The starting design is a 126-residue nanobody set against a cold-shock domain (CSD) protein, of which the sequence here may be just one domain.

Target: MTTGTVKKLVSDRGFGFITADDGKDYFFHRDGLDRSLDFDRLSGGEKVTFEVESSPRGPRAAKVSAA

Starting nanobody: QVQLVESGGGSVQAGGSLRLSCAASGNLSSFKLLGWFRQAPGKEREGVAALRTSDGSTYYADSVKGRFTVSLDNAKNTVYLQMNSLKPEDTALYYCAASNIFREDHVFWDEIYAYWGQGTQVTVSA

Co-folded model of the target and the binder:
């Protein structure tokens, strides 16, 4: 369980980035949000919790929930 | 709408070199990130090289480090991929792409690239 803040949203393309409390950035897709969040209502600055998924392409956030 | 067109693909024997070019209808230096991707038959598309336009920083997949070089020529509005010491596993359709988003740890996530070329075929025979 990792905590961070939504920092960058690309609303028309359905993805964004979360900066974790340790300063690390994570990619998330709208399909990675759980039911506590609505991608279309995000504006940046929301506190979230998520699971880390590592990949050679860069880190991703999964199961993103309101904190 | 920006159009990207790759050229310079072809067939070459292993150990050879090719230089790919990507021309654009709009100013390439106005993007934050320029990238080269490739897709081999039966495989997922993968990032190969990327260039951050603001400071010229370059990024490479481990499989191509030391062999490939990405560069931007602002006067010609063209991004290049110099490919040296080519191997049969480099055989793929190569795409150039452009993004208005830069995240250092995510330069090879295709989702961040909004503009893509049609691709140019590179074939490396043993």
């Amino acid at each position: 369980m990792t905590t961070g803040t939504v920092k960058k949203l690309v609303s028309d393309r359905g993805f964004g980035f979360i900066t974790a409390d340790d300063g690390k950035d994570y990619f998330f897709h709208r399909d990675g949000l759980d039911r506590s969040l609505d991608f279309d209502r995000l504006s940046g600055g929301e506190k979230v919790t998520f699971e880390v998924e590592s990949s050679p392409r860069g880190p991703r956030a999964a199961k993103v929930s309101a904190a | 709408q920006v159009q990207l067109v790759e050229s310079g693909g072809g067939s070459v024997q292993a150990g050879g070199s090719l230089r790919l070019s990507c021309a654009a209808s709009g100013n390439l230096s106005s993007f934050k990130l320029l990238g080269w991707f490739r897709q081999a038959p039966g495989k997922e598309r993968e990032g190969v090289a990327a260039l951050r336009t603001s400071d010229g920083s370059t990024y490479y997949a481990d499989s191509v480090k030391g062999r490939f070089t990405v560069s931007l020529d602002n006067a010609k509005n063209t991004v290049y991929l110099q490919m040296n010491s080519l191997k049969p596993e480099d055989t793929a359709l190569y795409y150039c792409a452009a993004s208005n988003i830069f995240r250092e740890d995510h330069v090879f996530w295709d989702e961040i690239y909004a503009y893509w070329g049609q691709g140019t075929q590179v074939t490396v025979s043993a």

Numbering runs sequentially along each chain and follows no antibody scheme. Every residue named above 100 belongs to the binder's CDR3 loop, and all lower numbers belong to the target. The structures and binding outcomes are computational estimates, and none has been measured.

CDR3 lies across the target's strands and neighbouring loops. The binder's I101 and I112 rest on the target's F15, with I112 and R103 against F17. H106 sits among F17, D25, Y26, F27, G58 and P59, while W109 covers F27, R57, G58 and R60. D110 and E111 form salt bridges with R57, and the backbones of E111 and Y113 hydrogen-bond to R13. Each round makes a mutation in the baseline, the best design so far, and is judged against it.

Q: Does D105->I reduce the binder's predicted hold on the target?

A: Yes, the hold is reduced. D105 only grazes the target's R57, G58 and P59, yet with isoleucine there the binder has no reliably modelled position. Such light contacts do not explain the loss, though a branched, greasy side chain may suit this part of the loop poorly.

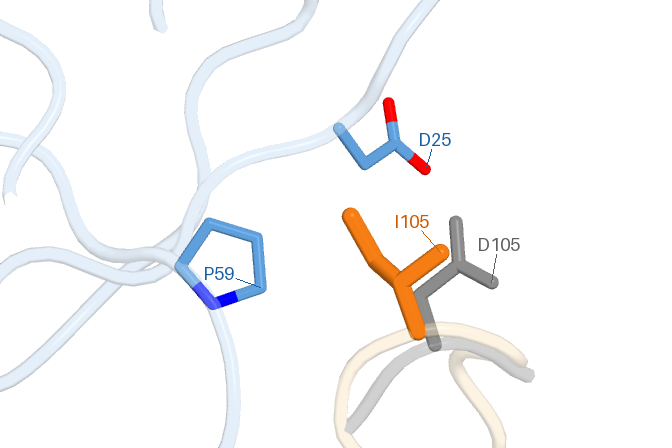
D105->I near the target's D25 and P59, with the old side chain gray, the new one orange and target residues blue. Each close-up shows one of several predicted models, with close polar atoms joined by dashes; some don't hold up in repeat predictions, and the text doesn't count them.

Q: What is the effect of Y113->R on predicted binding?

A: Negative. Y113 hydrogen-bonds to the target's R13 through its backbone, which arginine also has, but the mutant's placement is uncertain. The tyrosine ring may help support the loop, and a positive charge beside R13 could be unwelcome too.

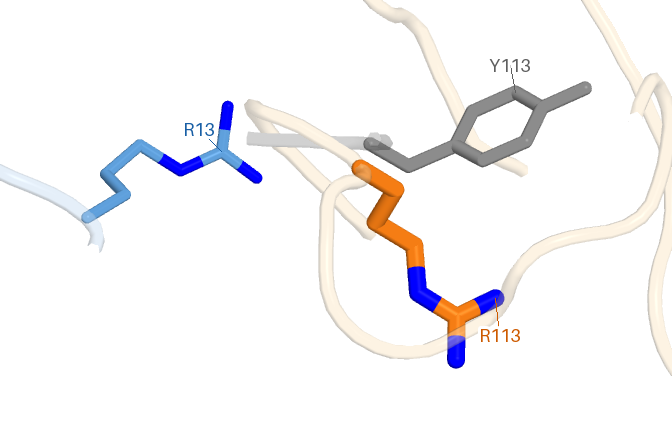
Y113->R laid onto the earlier design's pose, beside the target's R13.

Q: Is the binder expected to bind better with H106->N?

A: No, worse. H106 touches a broad patch of the target and hydrogen-bonds to the backbone of F27 and P59. Asparagine can make hydrogen bonds but fills less space, and no dependable pose emerges. This baseline seems to rely on what the histidine provides.

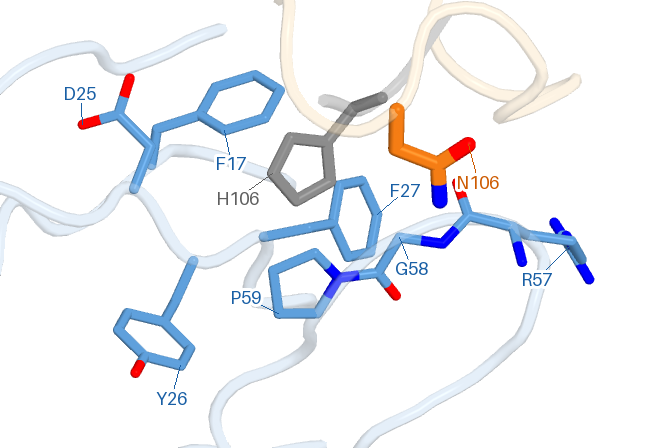
H106->N laid onto the earlier design's pose, among the target's F17, D25, Y26, F27 and P59.

Q: Does I112->M give the target a stronger predicted partner than the baseline?

A: No, a weaker one. I112 lies against the rings of the target's F15 and F17, whereas the methionine version cannot be placed with confidence. Both side chains are hydrophobic, so isoleucine's compact, branched shape probably matters.

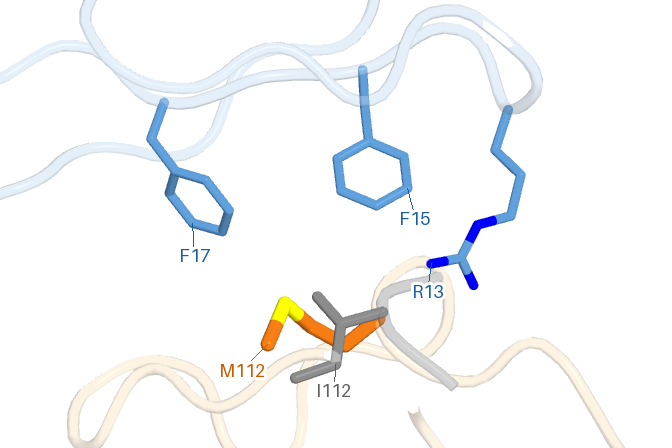
I112->M with the target's R13, F15 and F17.

Q: Does W109->F loosen the modelled grip on the target?

A: No, the grip becomes far firmer. Phenylalanine keeps tryptophan's contacts with the target's F27, R57, G58 and R60, although the hydrogen bond to the backbone of R57 goes. Elsewhere, D105 settles against P59 and the backbone of I112 bonds to R13, while H106 lets go of Y26 and G58, and I112 leaves F17. The smaller ring may let the whole loop seat more comfortably. F109 enters the baseline.

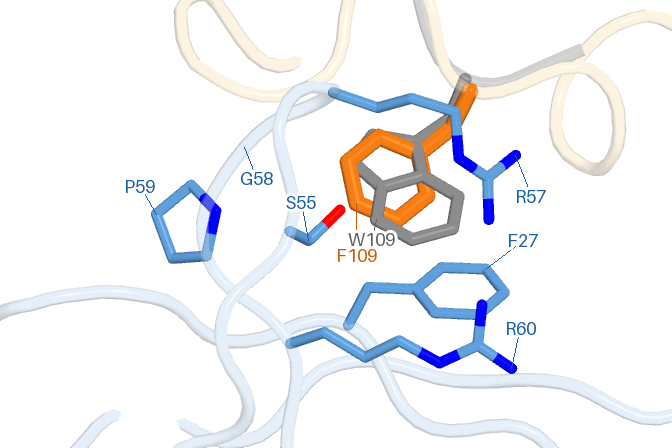
W109->F among the target's F27, R57, G58, P59 and R60.

Q: How does H106->W affect predicted binding?

A: Very negatively. Histidine fits between the target's F17, D25, F27 and P59, with hydrogen bonds to the backbone of F27 and P59. With tryptophan, the modelled complex becomes unreliable. Its double ring is probably too bulky for a place so close to the target's main chain.

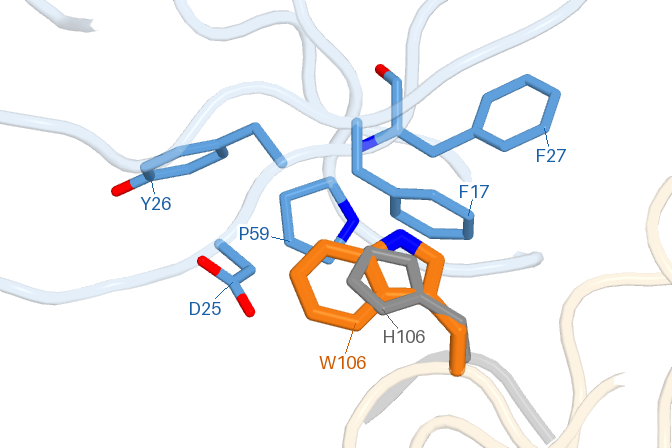
H106->W with the target's F17, D25, Y26, F27 and P59.

Q: Is binding predicted to improve with D105->R?

A: Yes, it improves. Aspartate touches only the target's P59, while arginine also stretches along K24 and Y26 and hydrogen-bonds to the backbone of D25. I101 gains F17 and H106 regains Y26, though I112 loses its backbone bond to R13. A long side chain ending in hydrogen-bond donors appears well suited to reaching this strand. R105 is carried forward alongside F109.

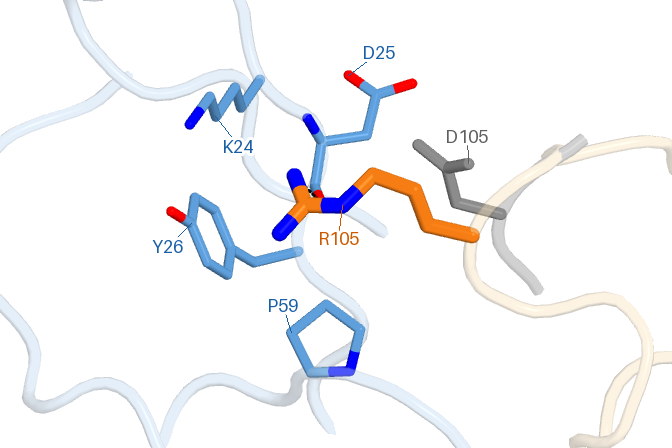
D105->R beside the target's K24, D25, Y26 and P59.

Q: Would R105->E make the binder a stronger partner in the predictions?

A: No, a weaker one. Glutamate keeps the contact with the target's P59 but gives up K24, Y26 and the bond to the backbone of D25. It is shorter than arginine and cannot donate that hydrogen bond, which likely accounts for the drop.

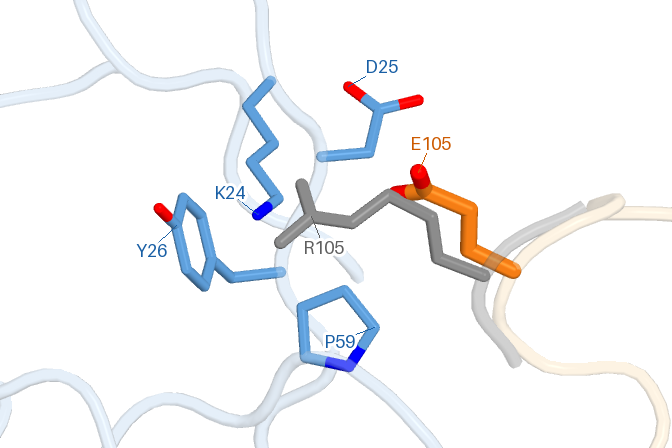
R105->E beside the target's K24, D25, Y26 and P59.

Q: Does F108->E weaken the computed hold?

A: Yes, greatly. F108 just brushes the target's R57, and glutamate just brushes P56 and R57, forming no salt bridge despite the nearby positive charge. R105 also slips off P59. These small changes hardly explain so large a fall, so the ring may be helping to shape CDR3 itself.

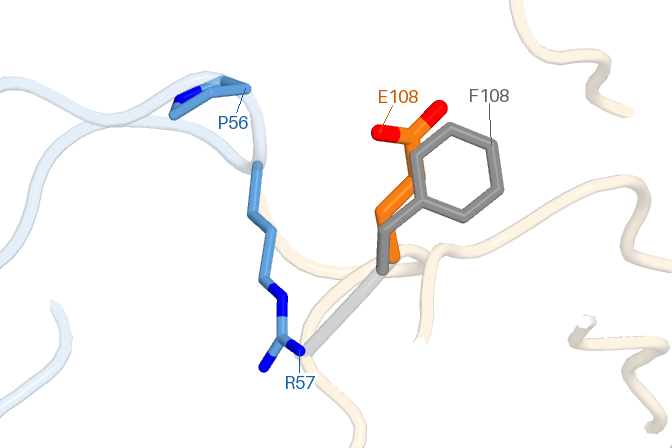
F108->E near the target's P56 and R57.

Q: Which way does Y113->N move predicted binding?

A: Sharply down. The backbone bond from Y113 to the target's R13 gives way to a complex with no trustworthy arrangement. Asparagine is neutral, so charge repulsion cannot be the common reason that it and arginine both lose. The missing tyrosine side chain is the likelier cause, perhaps because it holds the backbone in position.

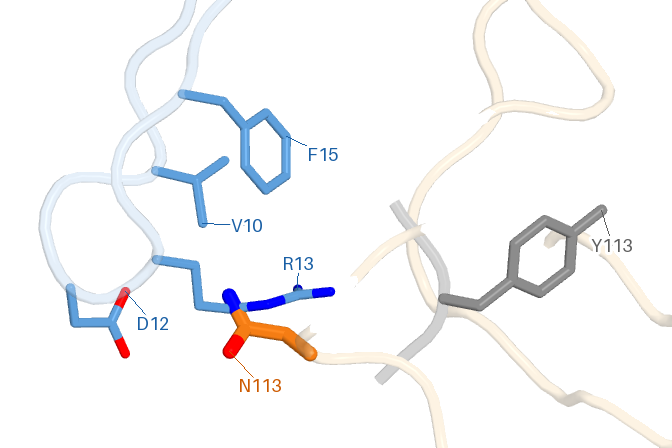
Y113->N laid onto the earlier design's pose, near the target's V10, D12, R13 and F15.

Q: Does the modelled binder do better with F109->R?

A: No, far worse. Arginine still touches the target's F27 and adds a hydrogen bond to the backbone of G58, but it loses the packing against R57, G58 and R60. H106 trades its bonds to the backbone of F27 and P59 for one to that of D25, and I101 picks up V10. A site flanked by the target's own arginines seems to favor a neutral ring over another positive charge.

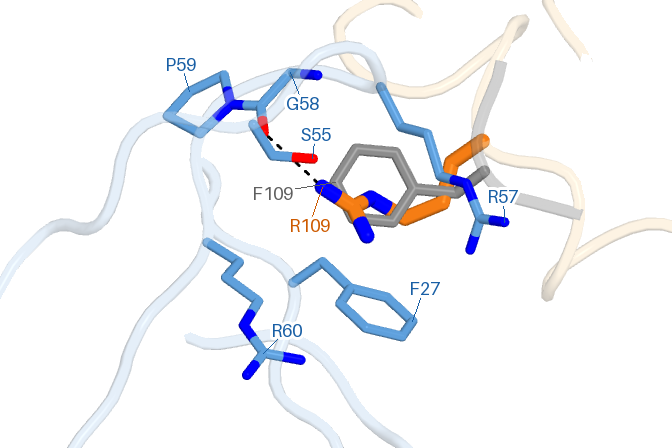
F109->R among the target's F27, R57, G58, P59 and R60.

Q: Is the target expected to find a stronger partner with R103->G?

A: No, a weaker one. In this baseline, R103 lies against the target's F17 and D25 and forms a salt bridge with D25. Glycine has no side chain and makes no lasting contact. Losing both the packing and the charge pair is a plausible cause, and extra loop flexibility may add to it.

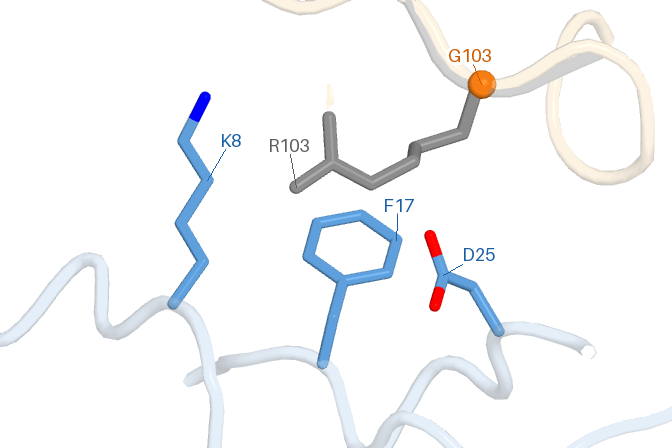
R103->G with the target's K8, F17 and D25.

Q: Does I112->E lessen the predicted hold on the target?

A: Yes, by a wide margin. Isoleucine rests on the target's F15, and with glutamate the binder finds no convincing position. Pressing a carboxylate against an aromatic face would strip away its water with little in return.

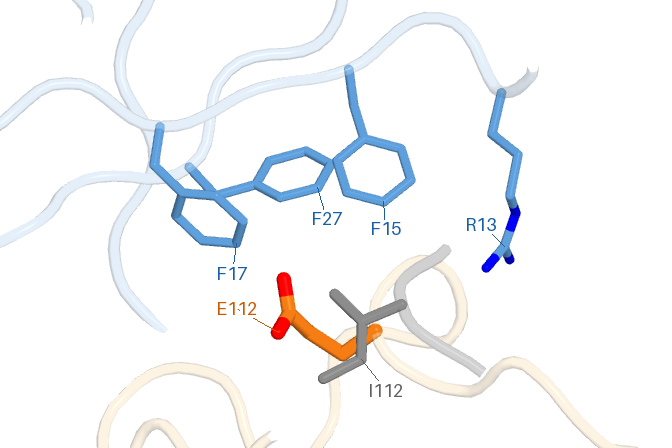
I112->E with the target's R13, F15, F17 and F27.

Q: What is the predicted effect of H106->N on the present baseline?

A: Positive. Asparagine gives up histidine's packing against the target's F17, D25, Y26, F27 and P59, and its bond to the backbone of F27, keeping only the bond to the backbone of P59. Meanwhile I101 reaches K8 and I112 reaches F27, so the smaller residue may let its neighbours settle closer.

The same mutation loses in the starting design. The baseline now has F109 and R105, which may make the histidine dispensable, though these rounds cannot say which of them matters. N106 joins them in the baseline.

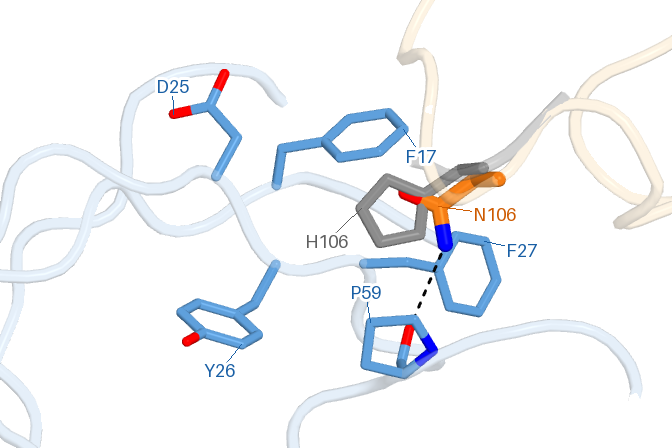
H106->N among the target's F17, D25, Y26, F27 and P59.

Q: Is the binder computed to bind better with I112->W?

A: No, much worse. I112 now touches both F15 and F27 of the target, and the tryptophan version has no clear docking position. An aromatic residue might seem a natural match for these rings, but this one is probably too large for the space.

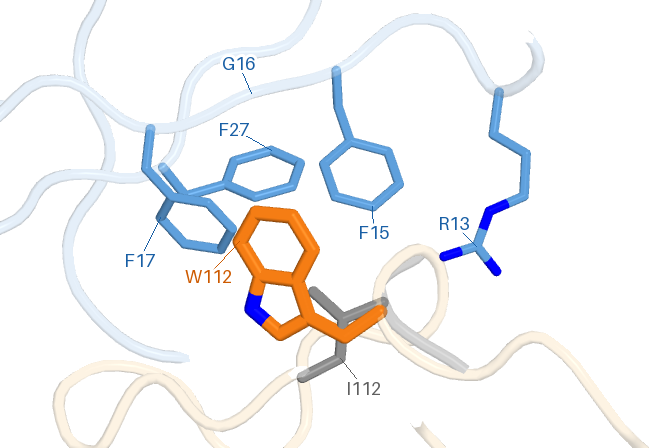
I112->W laid onto the earlier design's pose, near the target's R13, F15, F17 and F27.

Q: Does R105->W offer the target a stronger modelled partner?

A: No, a far weaker one. Tryptophan touches the target's K24 but loses Y26, P59 and the hydrogen bond to the backbone of D25. Bulk evidently does not substitute for arginine's flexible reach and polar tip.

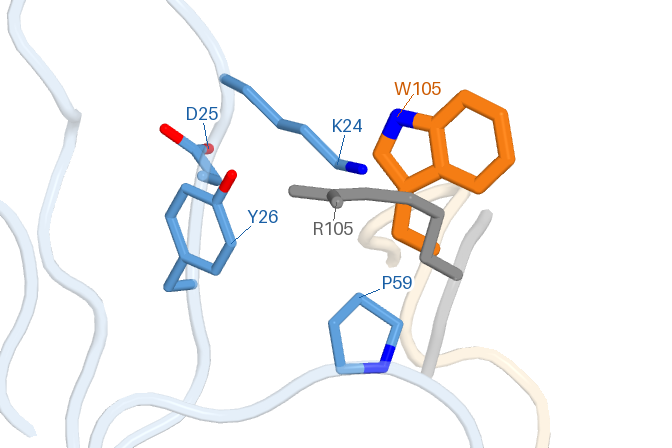
R105->W beside the target's K24, D25, Y26 and P59.

Q: Is I112->Q predicted to reduce the binder's hold?

A: Yes, severely. Isoleucine's fit against the target's F15 and F27 is replaced by an uncertain pose. Glutamine is uncharged, so the trouble at this position goes beyond glutamate's charge. Together with methionine and tryptophan, these results suggest a need for both nonpolar character and compact shape.

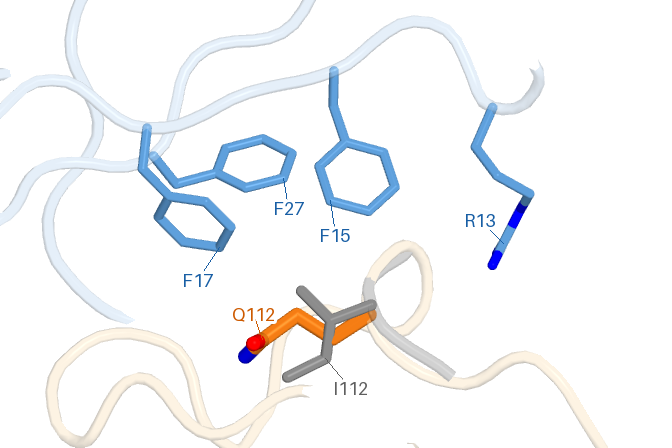
I112->Q with the target's R13, F15, F17 and F27.

Q: What does R105->S do to expected binding?

A: It lowers it greatly. Serine retains the target's P59 but loses K24, Y26 and the backbone of D25. Its hydroxyl can donate a hydrogen bond, but presumably sits on too short a side chain to reach the strand.

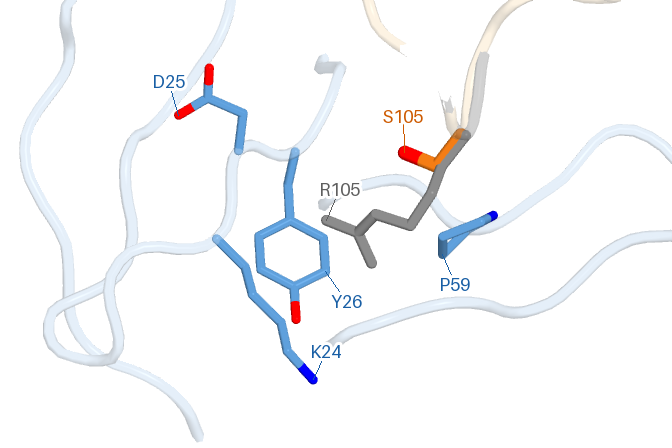
R105->S beside the target's K24, D25, Y26 and P59.

Q: Is predicted binding better with F108->Y?

A: No, about the same. Tyrosine, like phenylalanine, makes only glancing contact with the target's R57. Tolerating an added hydroxyl while suffering from glutamate fits the idea that the ring is what counts here. The baseline keeps F108.

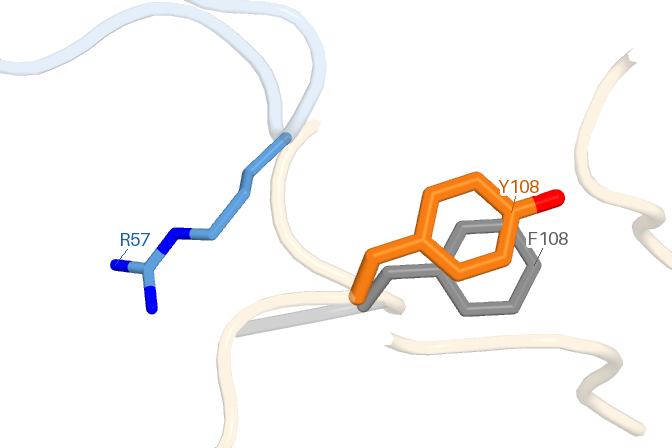
F108->Y near the target's R57.

The best design overall carries W109->F, D105->R and H106->N. It is predicted to bind far better than the start, and its interface is modelled with confidence.

Final nanobody: QVQLVESGGGSVQAGGSLRLSCAASGNLSSFKLLGWFRQAPGKEREGVAALRTSDGSTYYADSVKGRFTVSLDNAKNTVYLQMNSLKPEDTALYYCAASNIFRERNVFFDEIYAYWGQGTQVTVSA

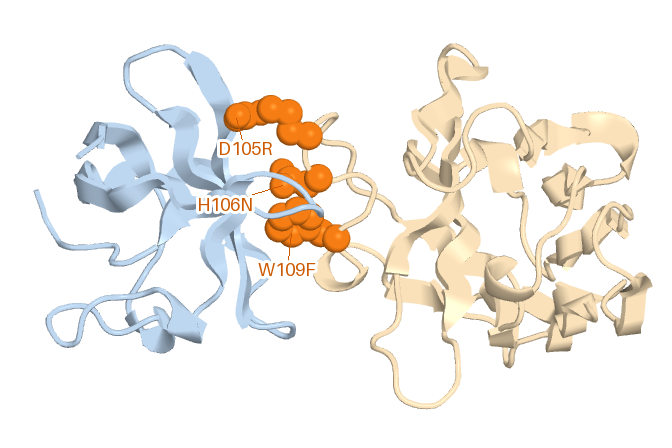
The whole final complex, with the target pale blue, the binder pale orange and the side chains that differ from the start as orange spheres.

The predictions favor a binder that covers the target's aromatic face with closely fitting nonpolar side chains. I101 lies against K8, F15 and F17, and I112 against F15 and F27, where isoleucine beats every longer, bulkier or polar replacement tried. At binder position 109, phenylalanine suits the site formed by F27, R57, G58 and R60 far better than tryptophan or arginine.

Around that face, the predictions favor arginine at 103, pairing with the target's D25, and at 105, reaching K24, Y26 and the backbone of D25. Position 106 does best with a small asparagine bonded to the backbone of P59, but that advantage is seen only with F109 and R105 in place. The binder's D110 pairs with R57, and E111 with R57 and R60, although neither these acids nor I101 are tested by mutation.

The modelled results argue against tryptophan at 105, 106 or 112, a short or acidic residue at 105, and glycine at 103. They also favor keeping a ring at 108 and tyrosine at 113, even though those side chains make little direct contact with the target.